The binder, an antibody Fv, covers a mostly helical surface of an aldolase from Alphaproteobacteria, where an exposed phenylalanine and methionine lie among charged side chains beside a short acidic loop. All structures and binding effects described here are model predictions, not experimental findings.

Target: MVIHKKSTAHETSHALKHESEFKVEARRNKLVGLWAAEKMNLTGDAAAVYAREVVSADMEEAGIDDVVRKVMADFAGKGVAITENQLRDKLNEQLPVARRQIIDESEKAS

Starting Fv: VH: QVQLVQSGAEVKKPGASVKVSCKASGYTFEFVLMHWVRQAPGQGLEWMGYIAPEVDYAKYHQNFKDRVTMTRDTSISTAYMELSRLRSDDTAVYYCARRPGENRDNGDFAYWGQGTTVTVSS VL: DIVMSQSPSSLSASVGDRVTITCKSSQSLLRSSKGKNLLAWYQQKPGKSPKLLIYWASKRASGVPDRFSGSGSGTDFTLTISSLQPEDFATYYCQQRYSPRTFGQGTKLEIK

Here is the predicted structure of the unmutated complex.
Amino acid sequence: MVIHKKSTAHETSHALKHESEFKVEARRNKLVGLWAAEKMNLTGDAAAVYAREVVSADMEEAGIDDVVRKVMADFAGKGVAITENQLRDKLNEQLPVARRQIIDESEKAS
Amino acid sequence: QVQLVQSGAEVKKPGASVKVSCKASGYTFEFVLMHWVRQAPGQGLEWMGYIAPEVDYAKYHQNFKDRVTMTRDTSISTAYMELSRLRSDDTAVYYCARRPGENRDNGDFAYWGQGTTVTVSS
Amino acid sequence: DIVMSQSPSSLSASVGDRVTITCKSSQSLLRSSKGKNLLAWYQQKPGKSPKLLIYWASKRASGVPDRFSGSGSGTDFTLTISSLQPEDFATYYCQQRYSPRTFGQGTKLEIK
């Protein structure tokens, strides 16, 4: 347990927004990872592991470029005919879905 | 301020295992990858892999894949690297390292642990 | 793996000299979607952890003196120290992260 004493309303709000944005991006990446796993015929535990791998790929940099590069390489290795533009569209499509899920989960926990 | 503090030096015999810890402070441990890099005496640096603490996912360089395990305990903000079936050429300084998470545009390893010397000798 | 080749492997120079170290990669490090070369330079003194000097081939890390500069693009990169100081005695490494990270073998700089 660590308690930070130095905060203002602005600093506290910024910290909460940052944590929320990380969770939303991680959730988007999980959703896209599971979708990509399906396209590669991965199921059960293998699909779950793949989704976690996709989340880890985004943890290095802001934006989706690392995720796109990783998933496209994996699609090429499996002969999946999804284009880079289709993958980018899926990532963008899943961001508001992920945000809704994180908000809904936060409201239930309160 | 970001700080990475590693466990102390180890002396091991061939065939044994070693587990090095890296305790992180000054940032949200779960949000940033923790990498492991080693350096044999008089040699250059060799990337070994990373752990993604939020999702408990590890990625390893192919050379270490069958002997290394990277884990973490988020309750104490600590990452671990365990290397098994040690050989004399595993003698090295082992570092944990991370990118500047707050400045995700800043390229590469700005923060390093102090290093853990592992000596493998019979 | 992308091979990183540094030259020279060692050199001796005097305080005040301009020093140039080169690094060549076996393939381009330019990430076109970002317009950045994914190359970093590190300084390491005996018994110490590496210290990040330069990232994106040319961007100085925080707190790094302006006598250190990086240049180059694609496969050919250069670290320059414009006026060598006594504290610059160290080994220097280039490193790429275009793919799983690899390092050059290092350049040992000795001060006469």
């Amino acid at each position: 347990m660590v308690i930070h004493k130095k905060s203002t309303a602005h600093e506290t709000s910024h910290a909460l927004k940052h944590e929320s944005e990380f969770k939303v991006e991680a959730r988007r990446n999980k959703l896209v990872g599971l979708w990509a796993a399906e396209k590669m015929n991965l199921t059960g535990d293998a699909a779950a592991v793949y989704a976690r791998e996709v989340v880890s790929a985004d943890m290095e940099e802001a934006g989706i470029d690392d995720v796109v590069r990783k998933v496209m390489a994996d699609f090429a290795g499996k002969g999946v005919a999804i284009t880079e533009n289709q993958l980018r569209d899926k990532l963008n499509e899943q961001l508001p879905v992920a945000r809704r899920q994180i908000i809904d989960e936060s409201e239930k926990a309160s | 301020q970001v700080q990475l503090v590693q466990s102390g030096a180890e002396v091991k015999k061939p065939g044994a295992s070693v587990k090095v810890s890296c305790k992180a402070s000054g940032y949200t441990f779960e949000f940033v990858l923790m990498h492991w890099v080693r350096q044999a005496p008089g040699q250059g640096l060799e990337w070994m892999g990373y752990i993604a603490p939020e999702v408990d996912y590890a990625k390893y360089h192919q050379n270490f894949k069958d002997r290394v395990t990277m884990t973490r305990d988020t309750s104490i903000s600590t990452a671990y690297m365990e290397l098994s079936r040690l050989r004399s050429d595993d003698t090295a300084v082992y570092y944990c390292a991370r990118r500047p998470g707050e400045n995700r545009d800043n390229g590469d390893f700005a923060y390093w642990g102090q290093g853990t010397t592992v000596t493998v000798s019979s | 793996d992308i091979v990183m080749s540094q030259s020279p492997s060692s050199l001796s120079a005097s305080v005040g000299d301009r020093v140039t170290i080169t690094c060549k990669s076996s393939q381009s490090l330019l990430r076109s979607s970002k317009g950045k070369n994914l190359l970093a330079w590190y300084q390491q003194k005996p018994g110490k952890s590496p210290k990040l000097l330069i990232y994106w081939a040319s961007k100085r890390a925080s707190g790094v003196p302006d006598r250190f500069s990086g240049s180059g693009s694609g496969t050919d990169f250069t670290l320059t120290i414009s006026s060598l100081q006594p504290e610059d005695f160290a080994t220097y490494y280039c490193q790429q992260r275009y793919s799983p990270r690899t390092f050059g073998q290092g350049t040992k700089l000795e001060i006469k």

Numbering is sequential along each chain. Binder residues carry VH or VL, and residues without a prefix belong to the target.

## Design 1: all three VH loops

In this binder, VH F31M + VH A52N + VH G107P is predicted to boost binding. VH M31 lies against E19 and F22, as the phenylalanine does. VH N52 keeps the alanine's contacts with S56 and M59 and adds a hydrogen bond to S56, while VH Y50 moves its own from S56 to E60. VH 107 has no steady contact before or after. The polar rearrangement may help, but no substitution is isolated. All three carry forward into the parent, the best design so far.

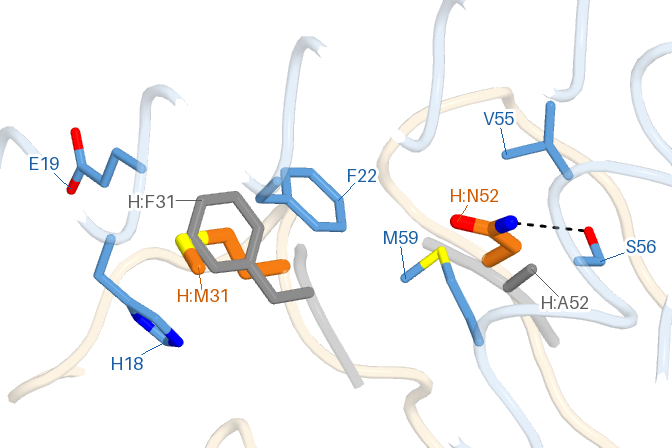
VH F31M and VH A52N near E19, F22, S56 and M59, with old side chains gray, new ones orange and target residues blue. Here and below, any dashes link polar atoms that lie close in one sampled model; the description keeps to bonds found in a majority of the models.

## Design 2: aromatic exchanges

For VH M31F + VH Y57K + VL R97Y, the predicted consequence for complex formation is a large loss. In the parent, VH M31 covers E19 and F22, VH Y57 lies across R52, E53 and S56, and VL R97 hydrogen-bonds to the E60 backbone. The variant cannot be placed reliably, so its contacts are unknown.

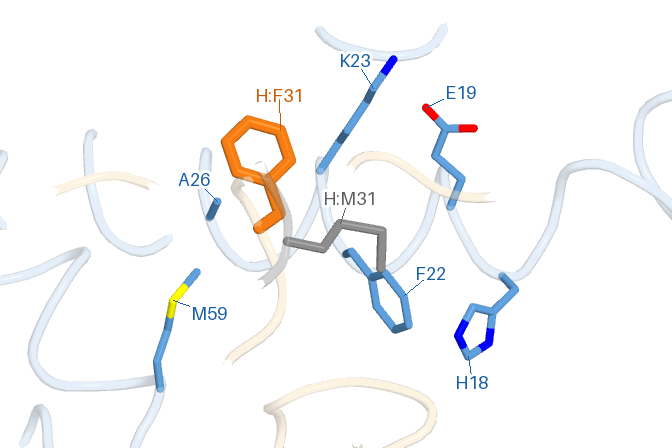
VH M31F with target H18, E19, F22 and M59.

## Design 3: VH 57, 59 and 102

VH Y57N + VH K59A + VH E102I leaves the modeled hold on the target far looser than the parent's. It removes the VH Y57 ring and the VH K59 charge that pairs with E60, and alters the side chain resting on H18. Either removal could matter, but no dependable structure emerges.

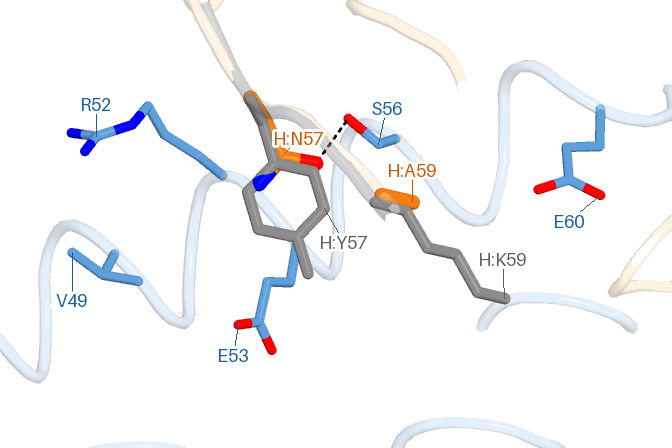
VH Y57N and VH K59A with target R52, E53, S56 and E60.

## Design 4: VH 31, 54 and 57

The VH M31I + VH E54L + VH Y57E variant shows much poorer predicted binding. The first two substitutions alter side chains touching F22, and the third trades a ring for a carboxylate that E53 may repel. Placement is again uncertain. Designs 2 to 4 all replace VH Y57, suggesting, without proving, that its packing matters.

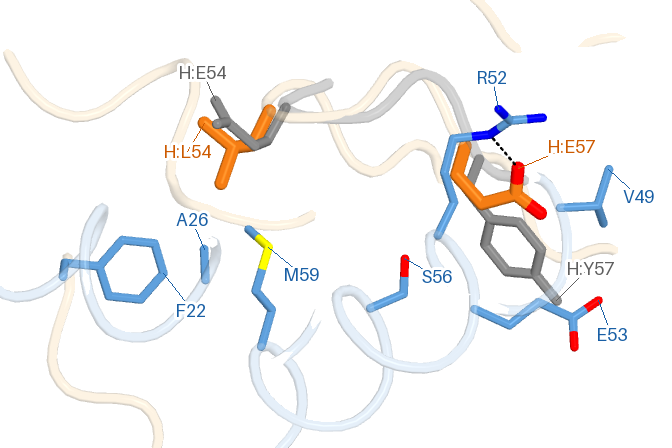
VH Y57E and VH E54L with target F22, R52, E53 and S56.

## Design 5: phenylalanine at VH 32

VH V32F leads to a large loss of predicted affinity. The valine only grazes M59, and the phenylalanine finds no steady contact. The binder shifts, parting VH Y50 from S56 and VH N52 from M59, perhaps because the loop cannot accommodate the ring.

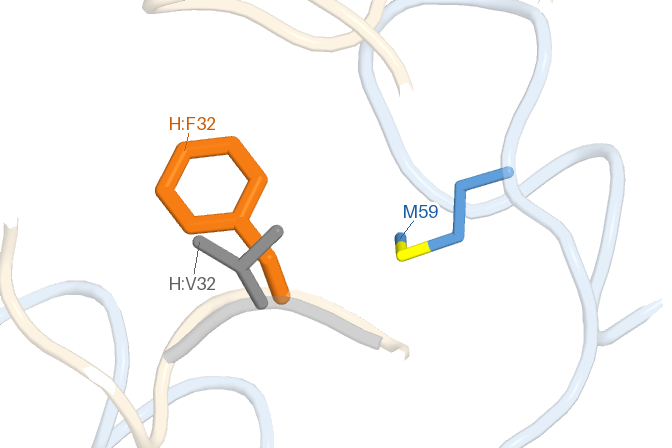
VH V32F with target M59.

## Design 6: alanine at VH 105

When VH D105A is modeled, the complex is stabilized. The aspartate hydrogen-bonds to the A62 backbone, whereas alanine just brushes that residue. VH R104 gains a backbone-to-backbone bond with A62, although some VL polar contacts disappear. That bond, or less negative charge near the acidic loop, may explain the gain. This design becomes the parent.

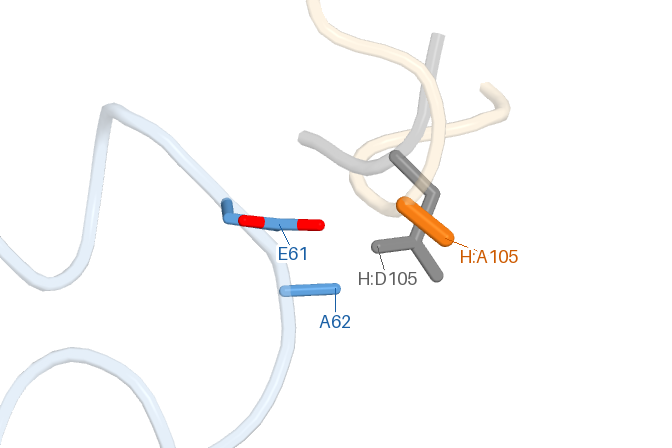
VH D105A with target E61 and A62.

## Design 7: larger side chains

In this binder, VH L33W + VH A105M + VL K34R sharply reduces predicted binding. VH L33 sits against M59 and E60, but tryptophan meets S56 instead, and its bulk may be what displaces the binder. VH Y50 loses S56 and E60, VL R34 lacks the lysine's salt bridge to E61, and VH M105 makes no lasting contact.

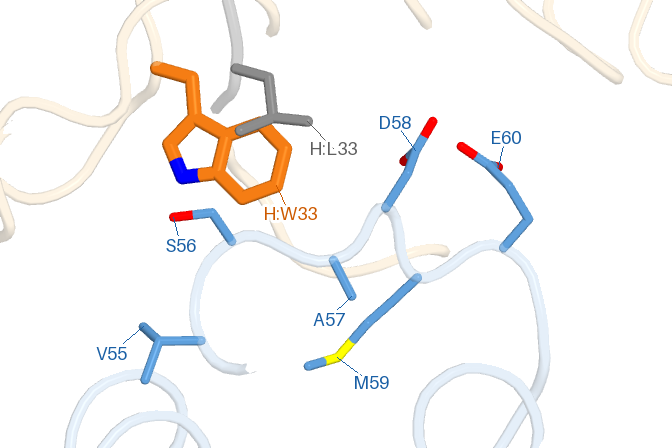
VH L33W with target S56, M59 and E60.

## Design 8: CDR-H1

The computed consequence of VH E30F + VH M31L + VH L33V is a large loss in complex formation. VH F30 trades faint contacts with F22 and M59 for packing against E19, VH L31 keeps only F22, and the shorter VH V33 no longer reaches M59 or E60. The binder shifts, and new VL contacts with E60 apparently fail to compensate.

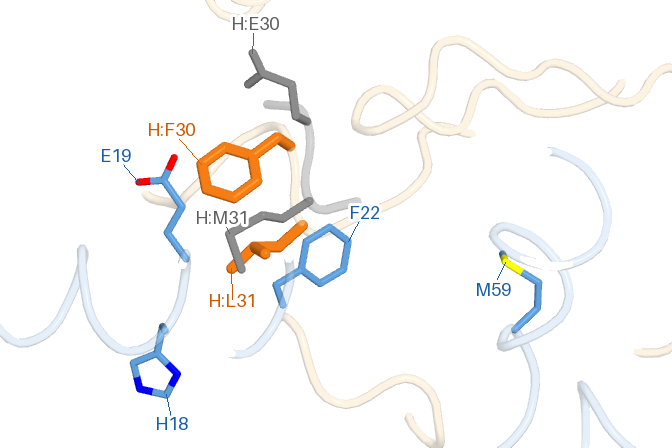
VH M31L and VH E30F with target H18, E19, F22 and M59.

## Design 9: leucine at VH 32

VH V32L leaves the predicted hold much looser. Leucine, like valine, only skims M59. VH R104 loses its backbone bond to A62, but other polar contacts form, so the contacts do not readily explain the drop. With design 5, it suggests little room at this position.

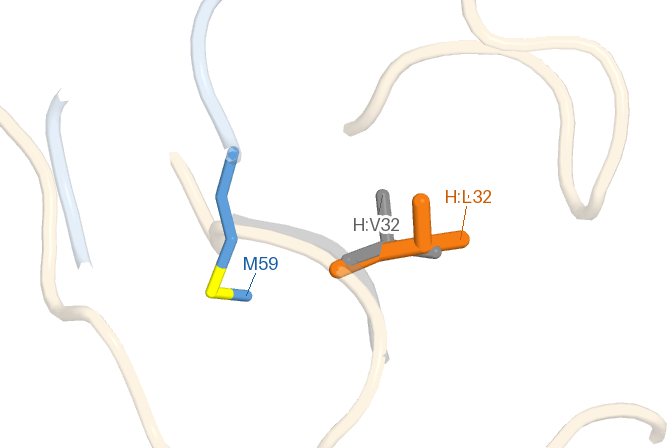
VH V32L with target M59.

## Design 10: isoleucine at VH 55

The VH V55I variant shows far poorer computed binding. Both side chains rest against the target's R52 and V55. Elsewhere VH Y50 lets go of E60, while VH K59 and VH R99 gain contacts. The extra carbon may disturb a close fit, though the local contacts show no cause.

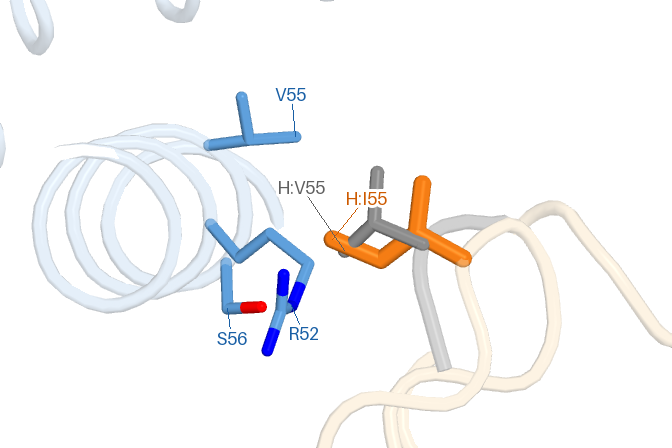
VH V55I with target R52, V55 and S56.

## Design 11: neutral replacements

VH E54I + VH R104Q + VL R31Y gives a steep fall in predicted affinity. VH R104 forms salt bridges with E25 and D58 and holds A62, whereas glutamine merely grazes A62. VH I54 gives up a salt bridge to K23 but touches F22 and M59, and VL Y31 meets D65, R69 and R88. The lost charge pairs are a plausible cause.

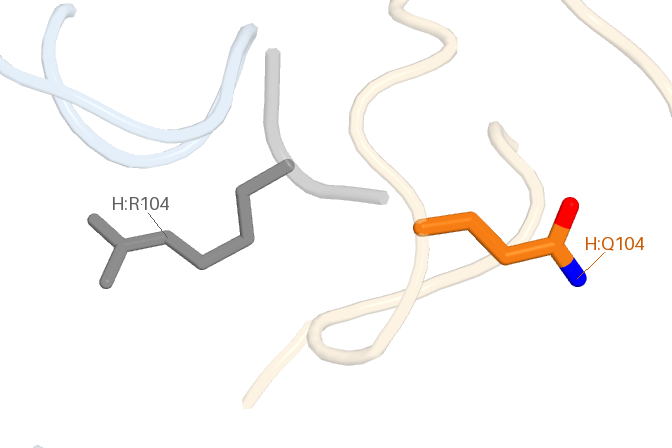
VH R104Q, with the parent laid onto the new pose and no target residue near enough to draw.

## Design 12: polar replacements

When VH T28Q + VH Y50N + VL R31E is modeled, the complex is strongly destabilized. VH Q28 lacks the threonine's hydrogen bond to E19. VH N50 scarcely reaches E60, where tyrosine both packs and hydrogen-bonds. VL E31 pairs with R69 but also approaches D66, which may repel it.

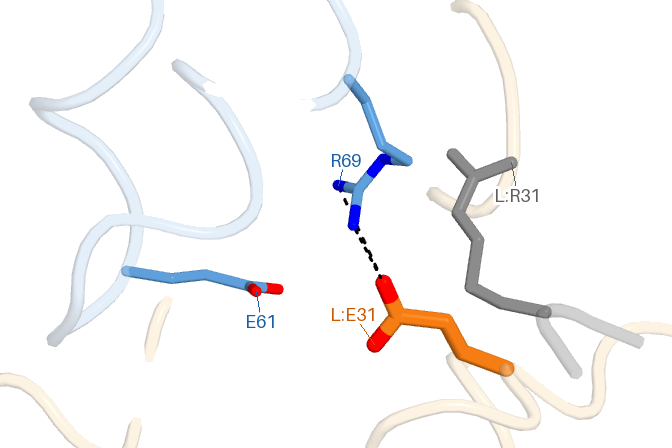
VL R31E with target E61 and R69.

## Design 13: phenylalanine at VH 31

In this binder, VH M31F alone greatly reduces predicted binding. The restored ring touches E19 and F22 but misses H18, and VH Y50 loses E60. Flexible methionine may fit this helix without disturbing nearby contacts, which supports a role for it in design 1.

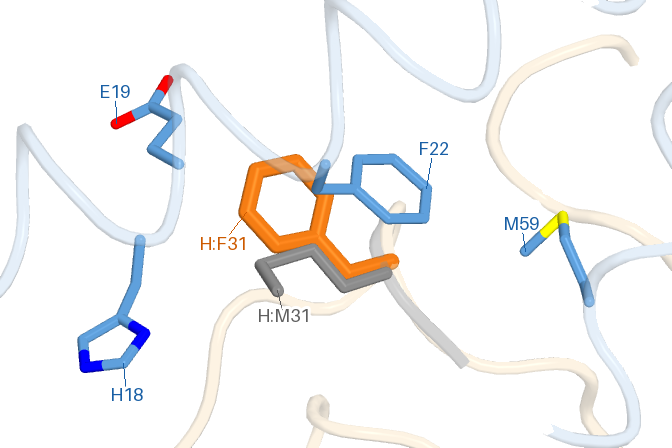
VH M31F with target H18, E19, F22 and M59.

## Design 14: VH charge changes

For VH E54L + VH E102K + VH A105R, the predicted effect on complex formation is a gain. VH L54 stays against F22, a suitable nonpolar partner, but forfeits the salt bridge to K23. Neither VH K102 nor VH R105 contacts the target steadily, and VH R104 loses hydrogen bonds to the target backbone. No new contact explains the result, though a more positive binder may suit this acidic surface. All three substitutions carry forward.

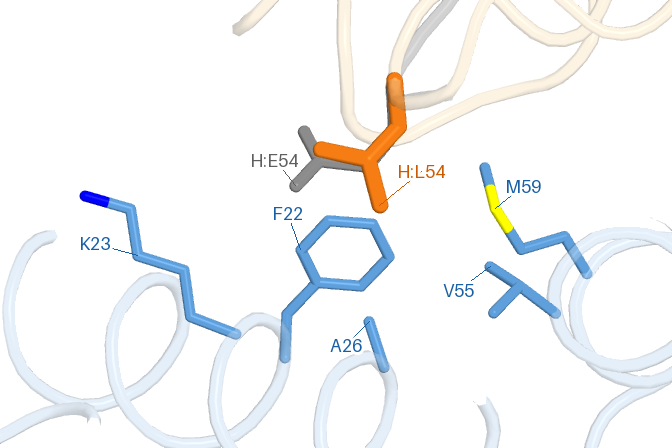
VH E54L with target F22, K23, A26 and M59.

## Design 15: VH 31, VH 50 and VL 31

VH M31I + VH Y50R + VL R31Q leaves the modeled hold far looser than the parent's. VH I31 keeps F22 but loses E19. VH R50 bonds to the S56 backbone and, despite its charge, does not engage E60 as tyrosine does. VL Q31 loses the salt bridge to D66. The binder shifts, and VH L33 and VH K59 also release E60, which probably contributes.

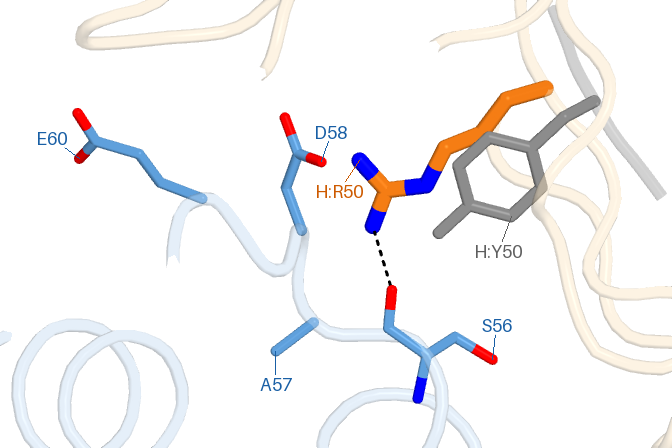
VH Y50R with target S56, A57, D58 and E60.

## What the predictions favor

Design 14 is the best overall and is predicted to bind far better than the starting Fv. Relative to the start, it carries VH F31M + VH A52N + VH E54L + VH E102K + VH D105R + VH G107P.

Final Fv: VH: QVQLVQSGAEVKKPGASVKVSCKASGYTFEMVLMHWVRQAPGQGLEWMGYINPLVDYAKYHQNFKDRVTMTRDTSISTAYMELSRLRSDDTAVYYCARRPGKNRRNPDFAYWGQGTTVTVSS VL: DIVMSQSPSSLSASVGDRVTITCKSSQSLLRSSKGKNLLAWYQQKPGKSPKLLIYWASKRASGVPDRFSGSGSGTDFTLTISSLQPEDFATYYCQQRYSPRTFGQGTKLEIK

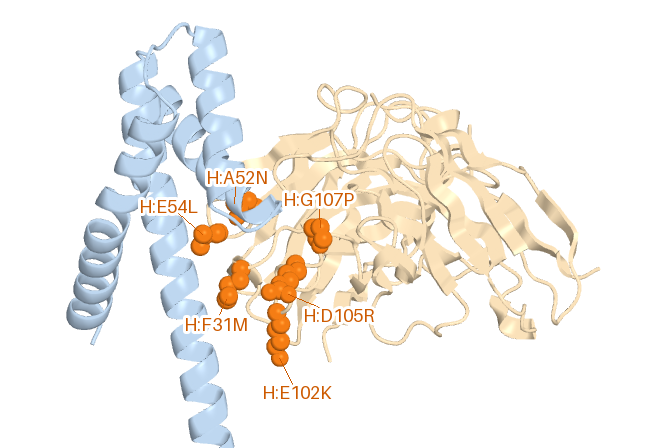
The final complex, with the target pale blue, the binder pale orange and side chains that differ from the start as orange spheres.

Around F22 and M59, the predictions favor moderately sized nonpolar side chains: VH M31, VH L33 and VH L54. Along the helix from R52 to E60, they favor compact VH V55, the ring of VH Y57, and hydrogen bonds from VH N52 to S56 and VH Y50 to E60. The target's acidic residues take basic partners, with VH K59 at E60, VH R104 at E25, and VL R31, VL K34 and VL R97 around E61 and D66.

Single substitutions argue against phenylalanine at VH 31, enlarging the valines at VH 32 or VH 55, and aspartate at VH 105. Evidence from combined substitutions is less direct, but favors leaving VH L33, VH Y50, VH Y57 and VH R104 in place.